# Designing a minibinder for a group II intron maturase domain

A tryptophan, flanked by tyrosines and aliphatic side chains, sits in the middle of a largely helical site on the target, a group II intron maturase-specific domain-containing protein from Actinomycetes. The binder is a 94-residue minibinder with two helices joined by a loop. All structures and binding outcomes here are computed, not measured.

Target sequence: MHIGYTLGEFARWLNPIIRGWMQYYGAFYRTELYPLLKRINYYLMRWVRKKYRRLKTFKDFHRRWKQVTTAYPLFFAHWKWVQSIW

Starting binder: SRRIRRLRRKIRRKRRLRKENKRKAKKNRREIRRVMNKLGKLGKSGSKEAKKLRKILKKLMMEFLDNMYLIMELGYDIEELEEELEEEEEEEEQ

This is the structural model for those sequences.
């Protein structure tokens, strides 16, 4: 058993939790959740840039982030609402 | 050797810290569920009680995310150190 996570493993672990949060907030309080969802994206950025040497610059990361979020807009459950980091 | 012992100590410390953060995240997730259940039963989304609970809930959710990131970061660090340790052990066996 490896101790680290792939992005797929992280999404699989986190998505059920995020879906529960979105279900509660989604009817009337969606925007109250946005800062928390952006923090998820911020942490994803930090982890990806730490793990993958080719993405250490923000420019390279941002290009890859846009490619991935465009190709797989629901890979993380919260990307339905928030795909931006800033 | 000295380097091997240093690497083993770093790995043990990071494994211990990761386990501690997993326990914190698990406790925090139980608290989040409890607060969400209370909010679901209130039915009064605009009440003072509901607003207070939502503030608590957002704080708990933020803490959960902070711990989750630490767990991920420590896992990556441990994998790198274990690879370095394996290389050092193989070199000493030559």
């Amino acid at each position: 058993m490896h101790i680290g996570y792939t992005l797929g493993e992280f999404a699989r672990w986190l998505n059920p939790i995020i879906r529960g949060w979105m279900q509660y907030y989604g009817a009337f309080y969606r925007t109250e959740l946005y800062p928390l969802l952006k923090r998820i994206n911020y942490y994803l950025m930090r982890w990806v840039r730490k793990k993958y040497r080719r993405l250490k610059t923000f420019k390279d990361f941002h290009r890859r982030w846009k490619q991935v979020t465009t190709a797989y807009p629901l890979f993380f459950a919260h990307w339905k609402w928030v795909q931006s980091i800033w | 050797s000295r380097r091997i012992r240093r690497l083993r100590r770093k790995i043990r410390r990071k494994r211990r810290l990761r386990k501690e953060n997993k326990r914190k995240a698990k406790k925090n997730r139980r608290e989040i569920r409890r607060v969400m259940n209370k909010l679901g039963k209130l039915g009064k989304s605009g009440s003072k009680e509901a607003k207070k609970l939502r503030k608590i809930l957002k704080k708990l959710m933020m803490e959960f995310l902070d711990n989750m990131y630490l767990i991920m970061e420590l896992g990556y660090d441990i994998e790198e150190l274990e690879e370095e340790l394996e290389e050092e052990e193989e070199e000493e066996e030559q």

Each trial makes substitutions in the template, the best binder so far, and is compared with it.

## Arg29Val + Met61Thr

Problem: What happens when each helix receives a small, branched side chain, through Arg29Val + Met61Thr?

Solution: A large predicted loss, with a shifted pose. Val29 still touches target Ile17, as arginine does. Met61 lies against target Trp21, Tyr25 and Leu36, whereas threonine reaches only Leu36. Losing the aromatic contacts is a plausible cause, though neither substitution is tested alone.

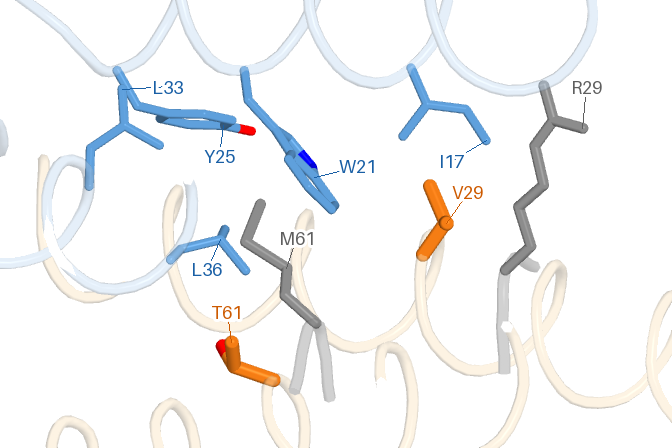
Met61Thr + Arg29Val near target Ile17, Trp21, Tyr25 and Leu36, with old side chains gray, new ones orange and target residues blue. Throughout, dashed lines are the polar contacts of just the one model drawn; the text counts only contacts that most of the models share.

## Arg15Lys + Glu79Gln

Problem: How does Arg15Lys + Glu79Gln, a conservative substitution in each helix, fare?

Solution: The prediction is essentially unchanged. Arg15 only grazes target Ile3, and lysine finds no lasting partner. Gln79 trades glutamate's contact with target Ile3 and hydrogen bond to the Gly4 backbone for contact with Tyr5. The target's N-terminal loop seems tolerant of such rearrangement.

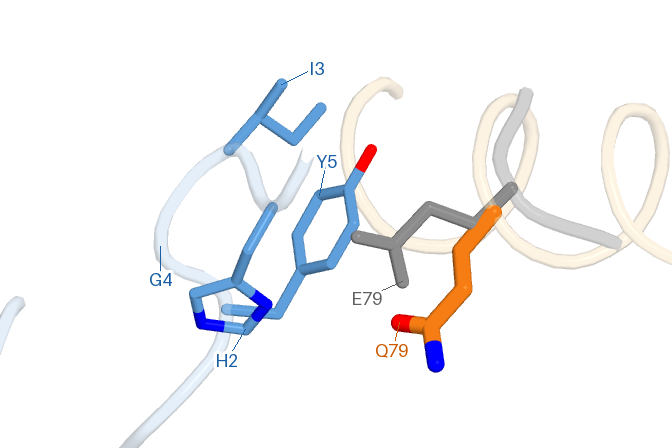
Glu79Gln beside target Ile3, Gly4 and Tyr5.

## Met61Arg + Ile78Leu

Problem: What does Met61Arg + Ile78Leu do in the second helix?

Solution: It brings a predicted loss. Arg61 keeps target Trp21 and Leu36 but misses Tyr25, and Leu78 gives up isoleucine's contact with target Ile3. Placing a charge among nonpolar side chains is probably costly, although either substitution could contribute.

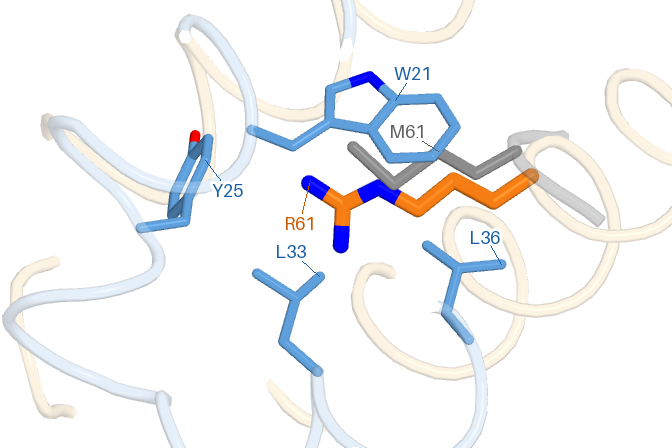
Met61Arg with target Trp21, Tyr25 and Leu36.

## Leu39Met + Ser45Thr

Problem: Does Leu39Met + Ser45Thr, in the first helix and the loop, make a difference?

Solution: Predicted binding holds level. Binder residue 39 moves from target Tyr24 to Tyr25 and Tyr29, while Thr45 loses serine's hydrogen bonds to Tyr29. Binder Lys44 picks up target Phe28, and Met61 leaves Tyr25. The new contacts may offset the old.

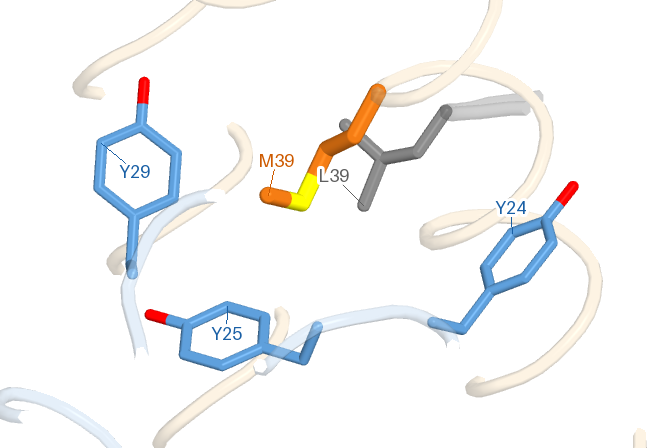
Leu39Met among target Tyr24, Tyr25 and Tyr29.

## Ser45Asn + Met61Phe

Problem: What follows from Ser45Asn + Met61Phe, in the loop and second helix?

Solution: The predicted loss is large, and the binder moves. Asn45 scarcely reaches target Tyr29, to which serine hydrogen-bonds. Phe61 keeps target Trp21 but exchanges Tyr25 and Leu36 for Ile17 and Ile40, and binder Phe64 loses Trp21. The rigid ring may fit poorly where methionine can bend.

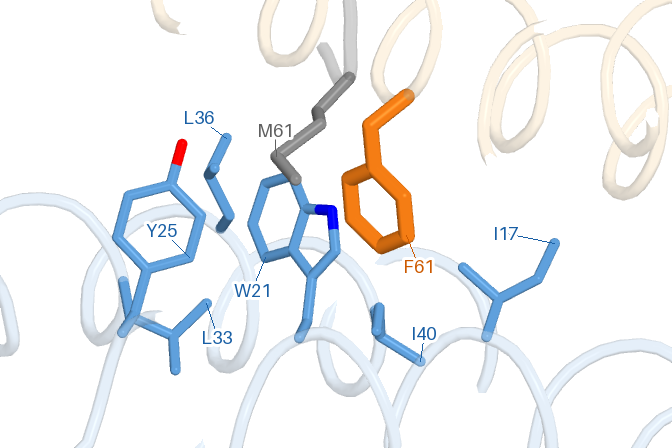
Met61Phe with target Ile17, Trp21, Tyr25, Leu36 and Ile40.

## Tyr69Leu + Met72Leu

Problem: How do two leucines a helical turn apart, Tyr69Leu + Met72Leu, compare with the template?

Solution: They give a predicted loss. Tyr69 spans target Tyr43, Arg46 and Trp47, but leucine touches only Tyr43. Leu72 preserves methionine's contacts with target Phe10 and Trp47, so removing the broad tyrosine ring is the likelier cause.

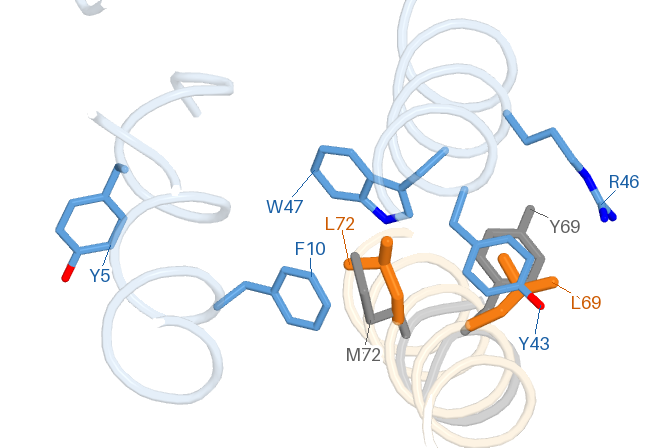
Met72Leu + Tyr69Leu against target Phe10, Tyr43, Arg46 and Trp47.

## Ile32Met + Leu65Ala

Problem: What comes of lengthening one side chain and shortening another with Ile32Met + Leu65Ala?

Solution: No appreciable change is predicted. Leu65 nestles against target Trp21, Leu36 and Ile40, while alanine touches Tyr43 instead. Binder Met32 settles against Trp21, which isoleucine hardly reaches, and may compensate for the smaller neighbour.

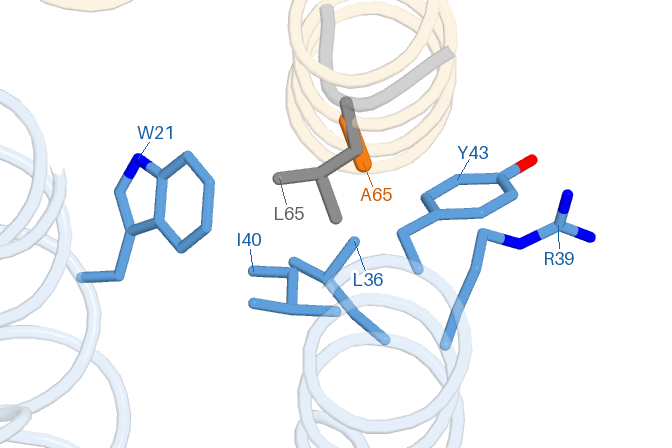
Leu65Ala with target Trp21, Leu36, Ile40 and Tyr43.

## Leu65Trp + Tyr69Leu

Problem: What if the second helix carries Leu65Trp + Tyr69Leu?

Solution: A large predicted loss results. Trp65 gives up target Leu36, keeps Trp21 and Ile40, and adds Leu14, Ile18 and Tyr43. Leu69 again loses target Arg46 and Trp47. The pose shifts, suggesting that the bulky indole wins its contacts by displacing the binder.

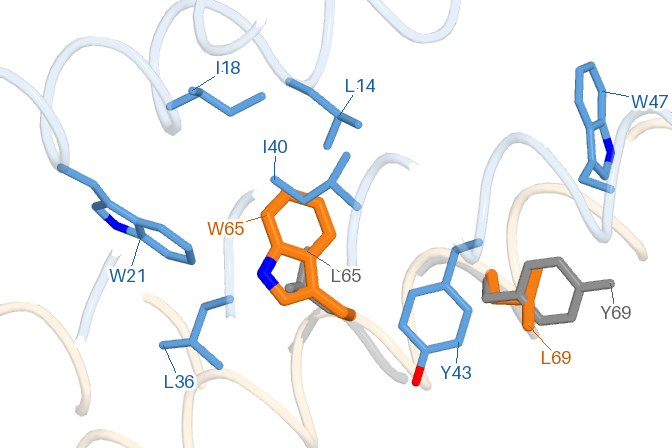
Leu65Trp + Tyr69Leu near target Leu14, Trp21, Ile40, Tyr43 and Trp47.

## Met36His + Glu73Gln

Problem: How does the interface respond to Met36His + Glu73Gln, one in each helix?

Solution: With a predicted loss. Binder His36 retains target Tyr24 but lacks methionine's contact with Trp21. Neutral Gln73 cannot form glutamate's salt bridge to target Lys50. A nonpolar contact and a charge pair disappear together, so their shares are unknown.

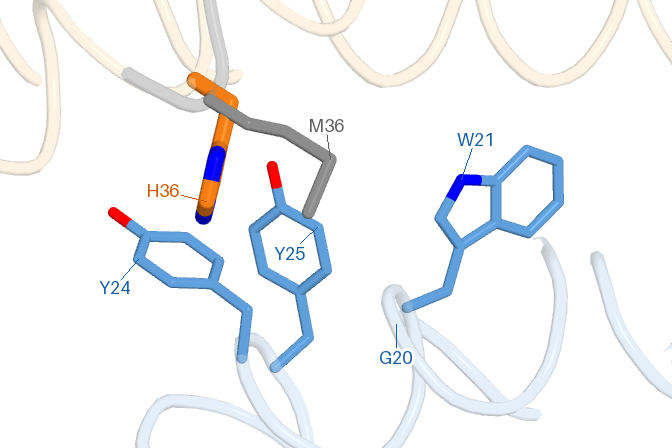
Met36His beside target Trp21 and Tyr24.

## Ser45Pro + Met62Lys

Problem: What is the effect of Ser45Pro + Met62Lys, in the loop and second helix?

Solution: A predicted gain, making this the new template. Pro45 lacks serine's hydroxyl but keeps the backbone hydrogen bond and contact with target Tyr29, and it may stiffen the loop. Lys62 loses methionine's contact with target Leu36 and stays against Arg39, a like charge. The contacts alone do not explain the gain.

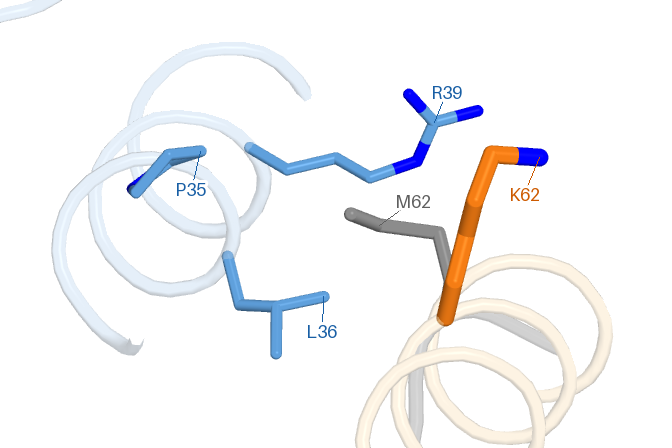
Met62Lys near target Leu36 and Arg39.

## Leu39Ile + Glu79Gln

Problem: Does Leu39Ile + Glu79Gln alter the template that now carries Pro45 and Lys62?

Solution: The prediction stays about the same. Binder Ile39 only brushes target Tyr24, where leucine rests firmly. Glu79 has no stable partner in this template, and glutamine meets target His2. Both positions appear forgiving.

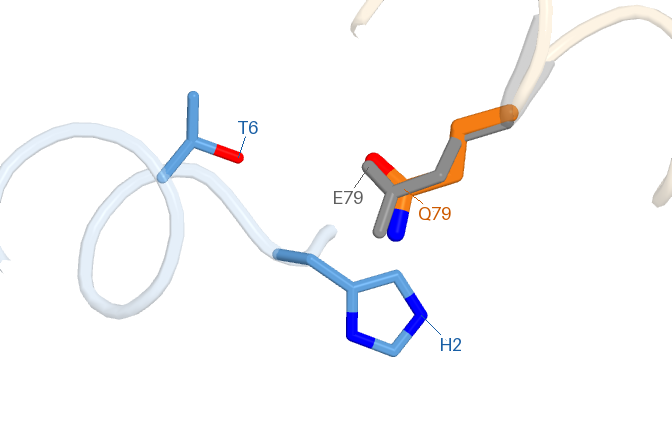
Glu79Gln near target His2 and Thr6, with the old binder laid onto the new pose.

## Leu39Ile + Met61Leu

Problem: What about Leu39Ile + Met61Leu, which keeps both positions hydrophobic?

Solution: This pair yields a predicted loss. Ile39 again loosens from target Tyr24, while Leu61 retains methionine's partners, target Trp21, Tyr25 and Leu36. Binder Lys58, however, loses target Leu36 and its salt bridge to Glu32. Since Leu39Ile is tolerated in the previous trial, suspicion falls on leucine's branched shape at 61.

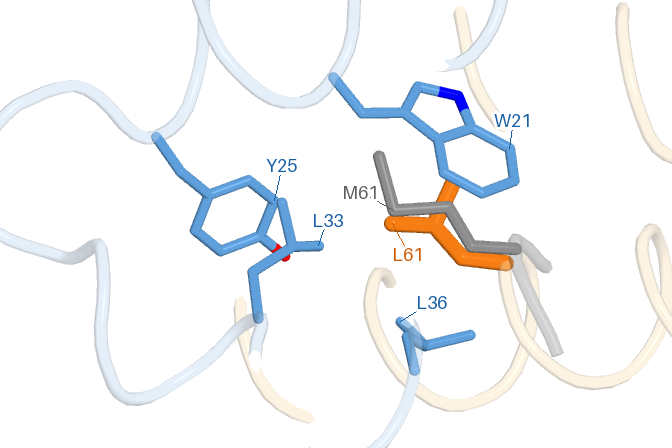
Met61Leu with target Trp21, Tyr25 and Leu36.

## Arg18His + Lys58Phe

Problem: What happens when rings replace two basic side chains, in Arg18His + Lys58Phe?

Solution: The result is a predicted gain, and both substitutions join the template. His18 contacts target Ile3, which Arg18 no longer holds, and binder Ile78 regains it too. Phe58 gives up lysine's salt bridge to target Glu32, keeps Leu36 and adds Pro35. Covering this nonpolar patch may outweigh the charge pair, though His18 could share the credit.

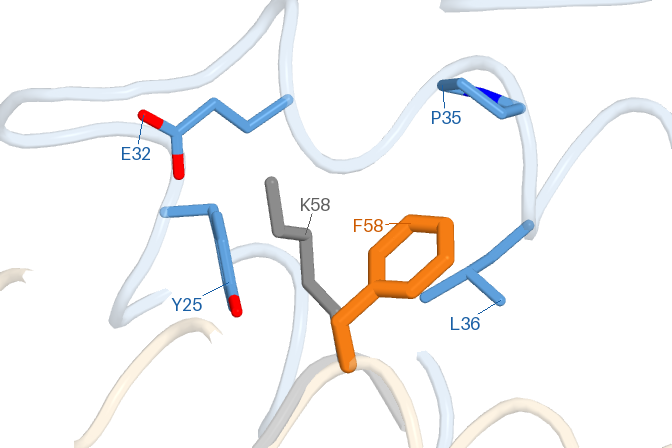
Lys58Phe beside target Glu32, Pro35 and Leu36.

## Arg29Trp + Phe58Trp

Problem: How does a tryptophan in each helix, Arg29Trp + Phe58Trp, fare?

Solution: A loss is predicted. Trp29 touches target Ile17, just as arginine does. Trp58 keeps target Leu36 and hydrogen-bonds to the Glu32 backbone, but leaves Pro35. The smaller phenyl ring may suit this patch better, though Trp29 could also be responsible.

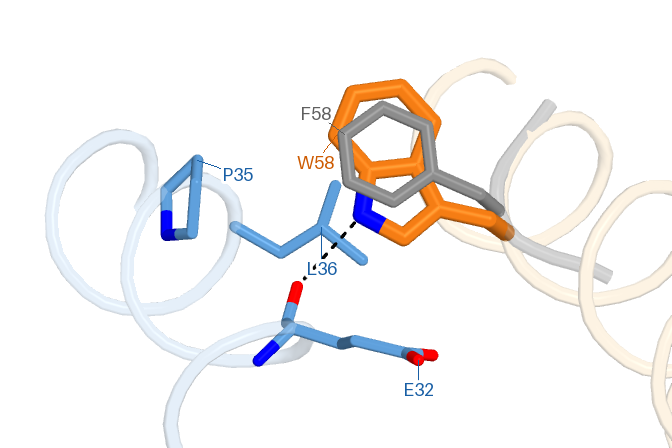
Phe58Trp with target Glu32, Pro35 and Leu36.

## Met61Leu + Phe64Ala

Problem: What does Met61Leu + Phe64Ala do to the middle of the second helix?

Solution: It produces a large predicted loss. Phe64 covers target Trp13, Ile17 and Trp21, none of which alanine holds. Leu61 loses target Tyr25, and binder Met36 slips off Trp21. The loss exceeds that of the earlier Met61Leu pair, suggesting that the phenylalanine ring matters.

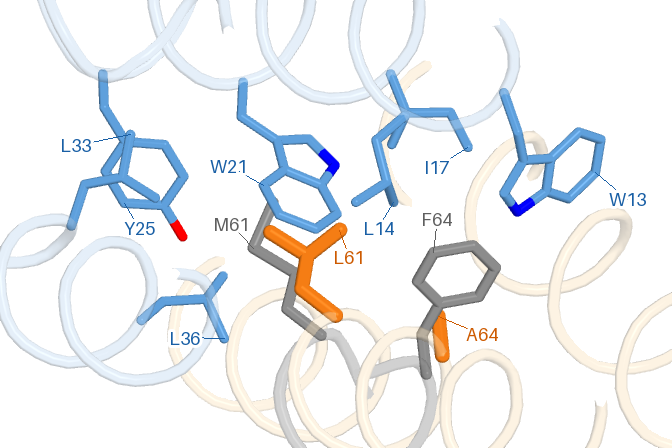
Met61Leu + Phe64Ala near target Trp13, Ile17, Trp21, Tyr25 and Leu36.

## Met61Phe + Leu65Tyr

Problem: What comes of two aromatic rings a turn apart, Met61Phe + Leu65Tyr?

Solution: A large predicted loss. In the template, Met61 and Leu65 both lie against target Trp21 and Leu36. The variant cannot be placed reliably, so its contacts are unknown. Crowding is a reasonable guess, given the earlier trials with rings at these positions.

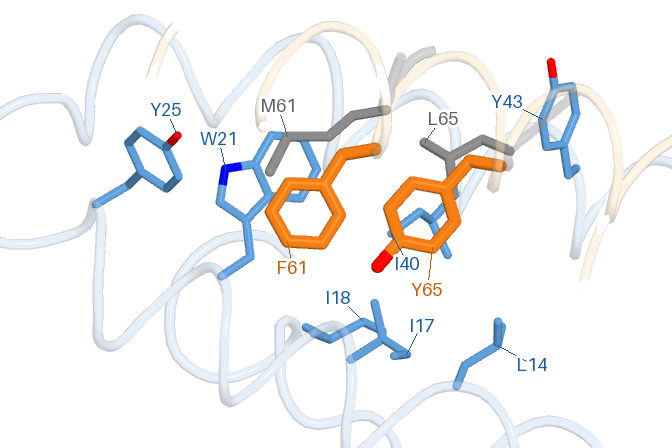
Leu65Tyr + Met61Phe with target Ile17, Trp21, Tyr25, Ile40 and Tyr43.

## Ser45Pro + Met62Lys + Arg18His + Lys58Phe

The best design overall carries these four substitutions. It shows a predicted gain over the start, and its interface is modelled with confidence.

Final binder: SRRIRRLRRKIRRKRRLHKENKRKAKKNRREIRRVMNKLGKLGKPGSKEAKKLRKILFKLMKEFLDNMYLIMELGYDIEELEEELEEEEEEEEQ

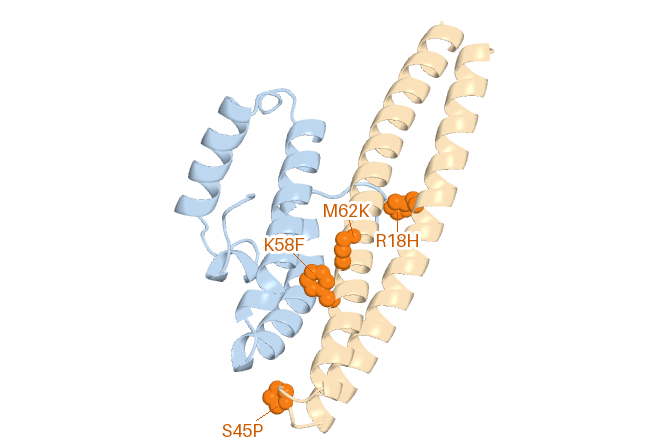
The final complex, with the target pale blue, the binder pale orange and side chains that differ from the start as orange spheres.

## What this target wants from a binder

The predictions favor a closely fitted hydrophobic surface around target Trp21, formed by binder Met36, Met61, Phe64 and Leu65. Flexible methionine looks best at 61, where every replacement accompanies a predicted loss, though always alongside another substitution. Position 64 appears to need its ring, while 65 tolerates alanine when paired with Met32.

Further along, they favor a broad aromatic at binder position 69, across target Tyr43, Arg46 and Trp47. The best model also places binder Met68 and Met72 against target Phe10, and uses acidic side chains to meet basic ones: binder Asp66 with target Arg39, and binder Glu73 and Asp77 with target Lys50.

At the edges, the favored pairs are Pro45 with Lys62, and His18 with Phe58. The proline lies against target Phe28 and Tyr29, and the phenylalanine against Pro35 and Leu36. Binder positions 15, 39 and 79 accept conservative substitutions.

The predictions argue against large rings at binder positions 61 and 65, a charged or branched side chain at 61, and trimming the aromatics at 64 and 69. Extra contacts are no sign of improvement when the binder has to shift to make them.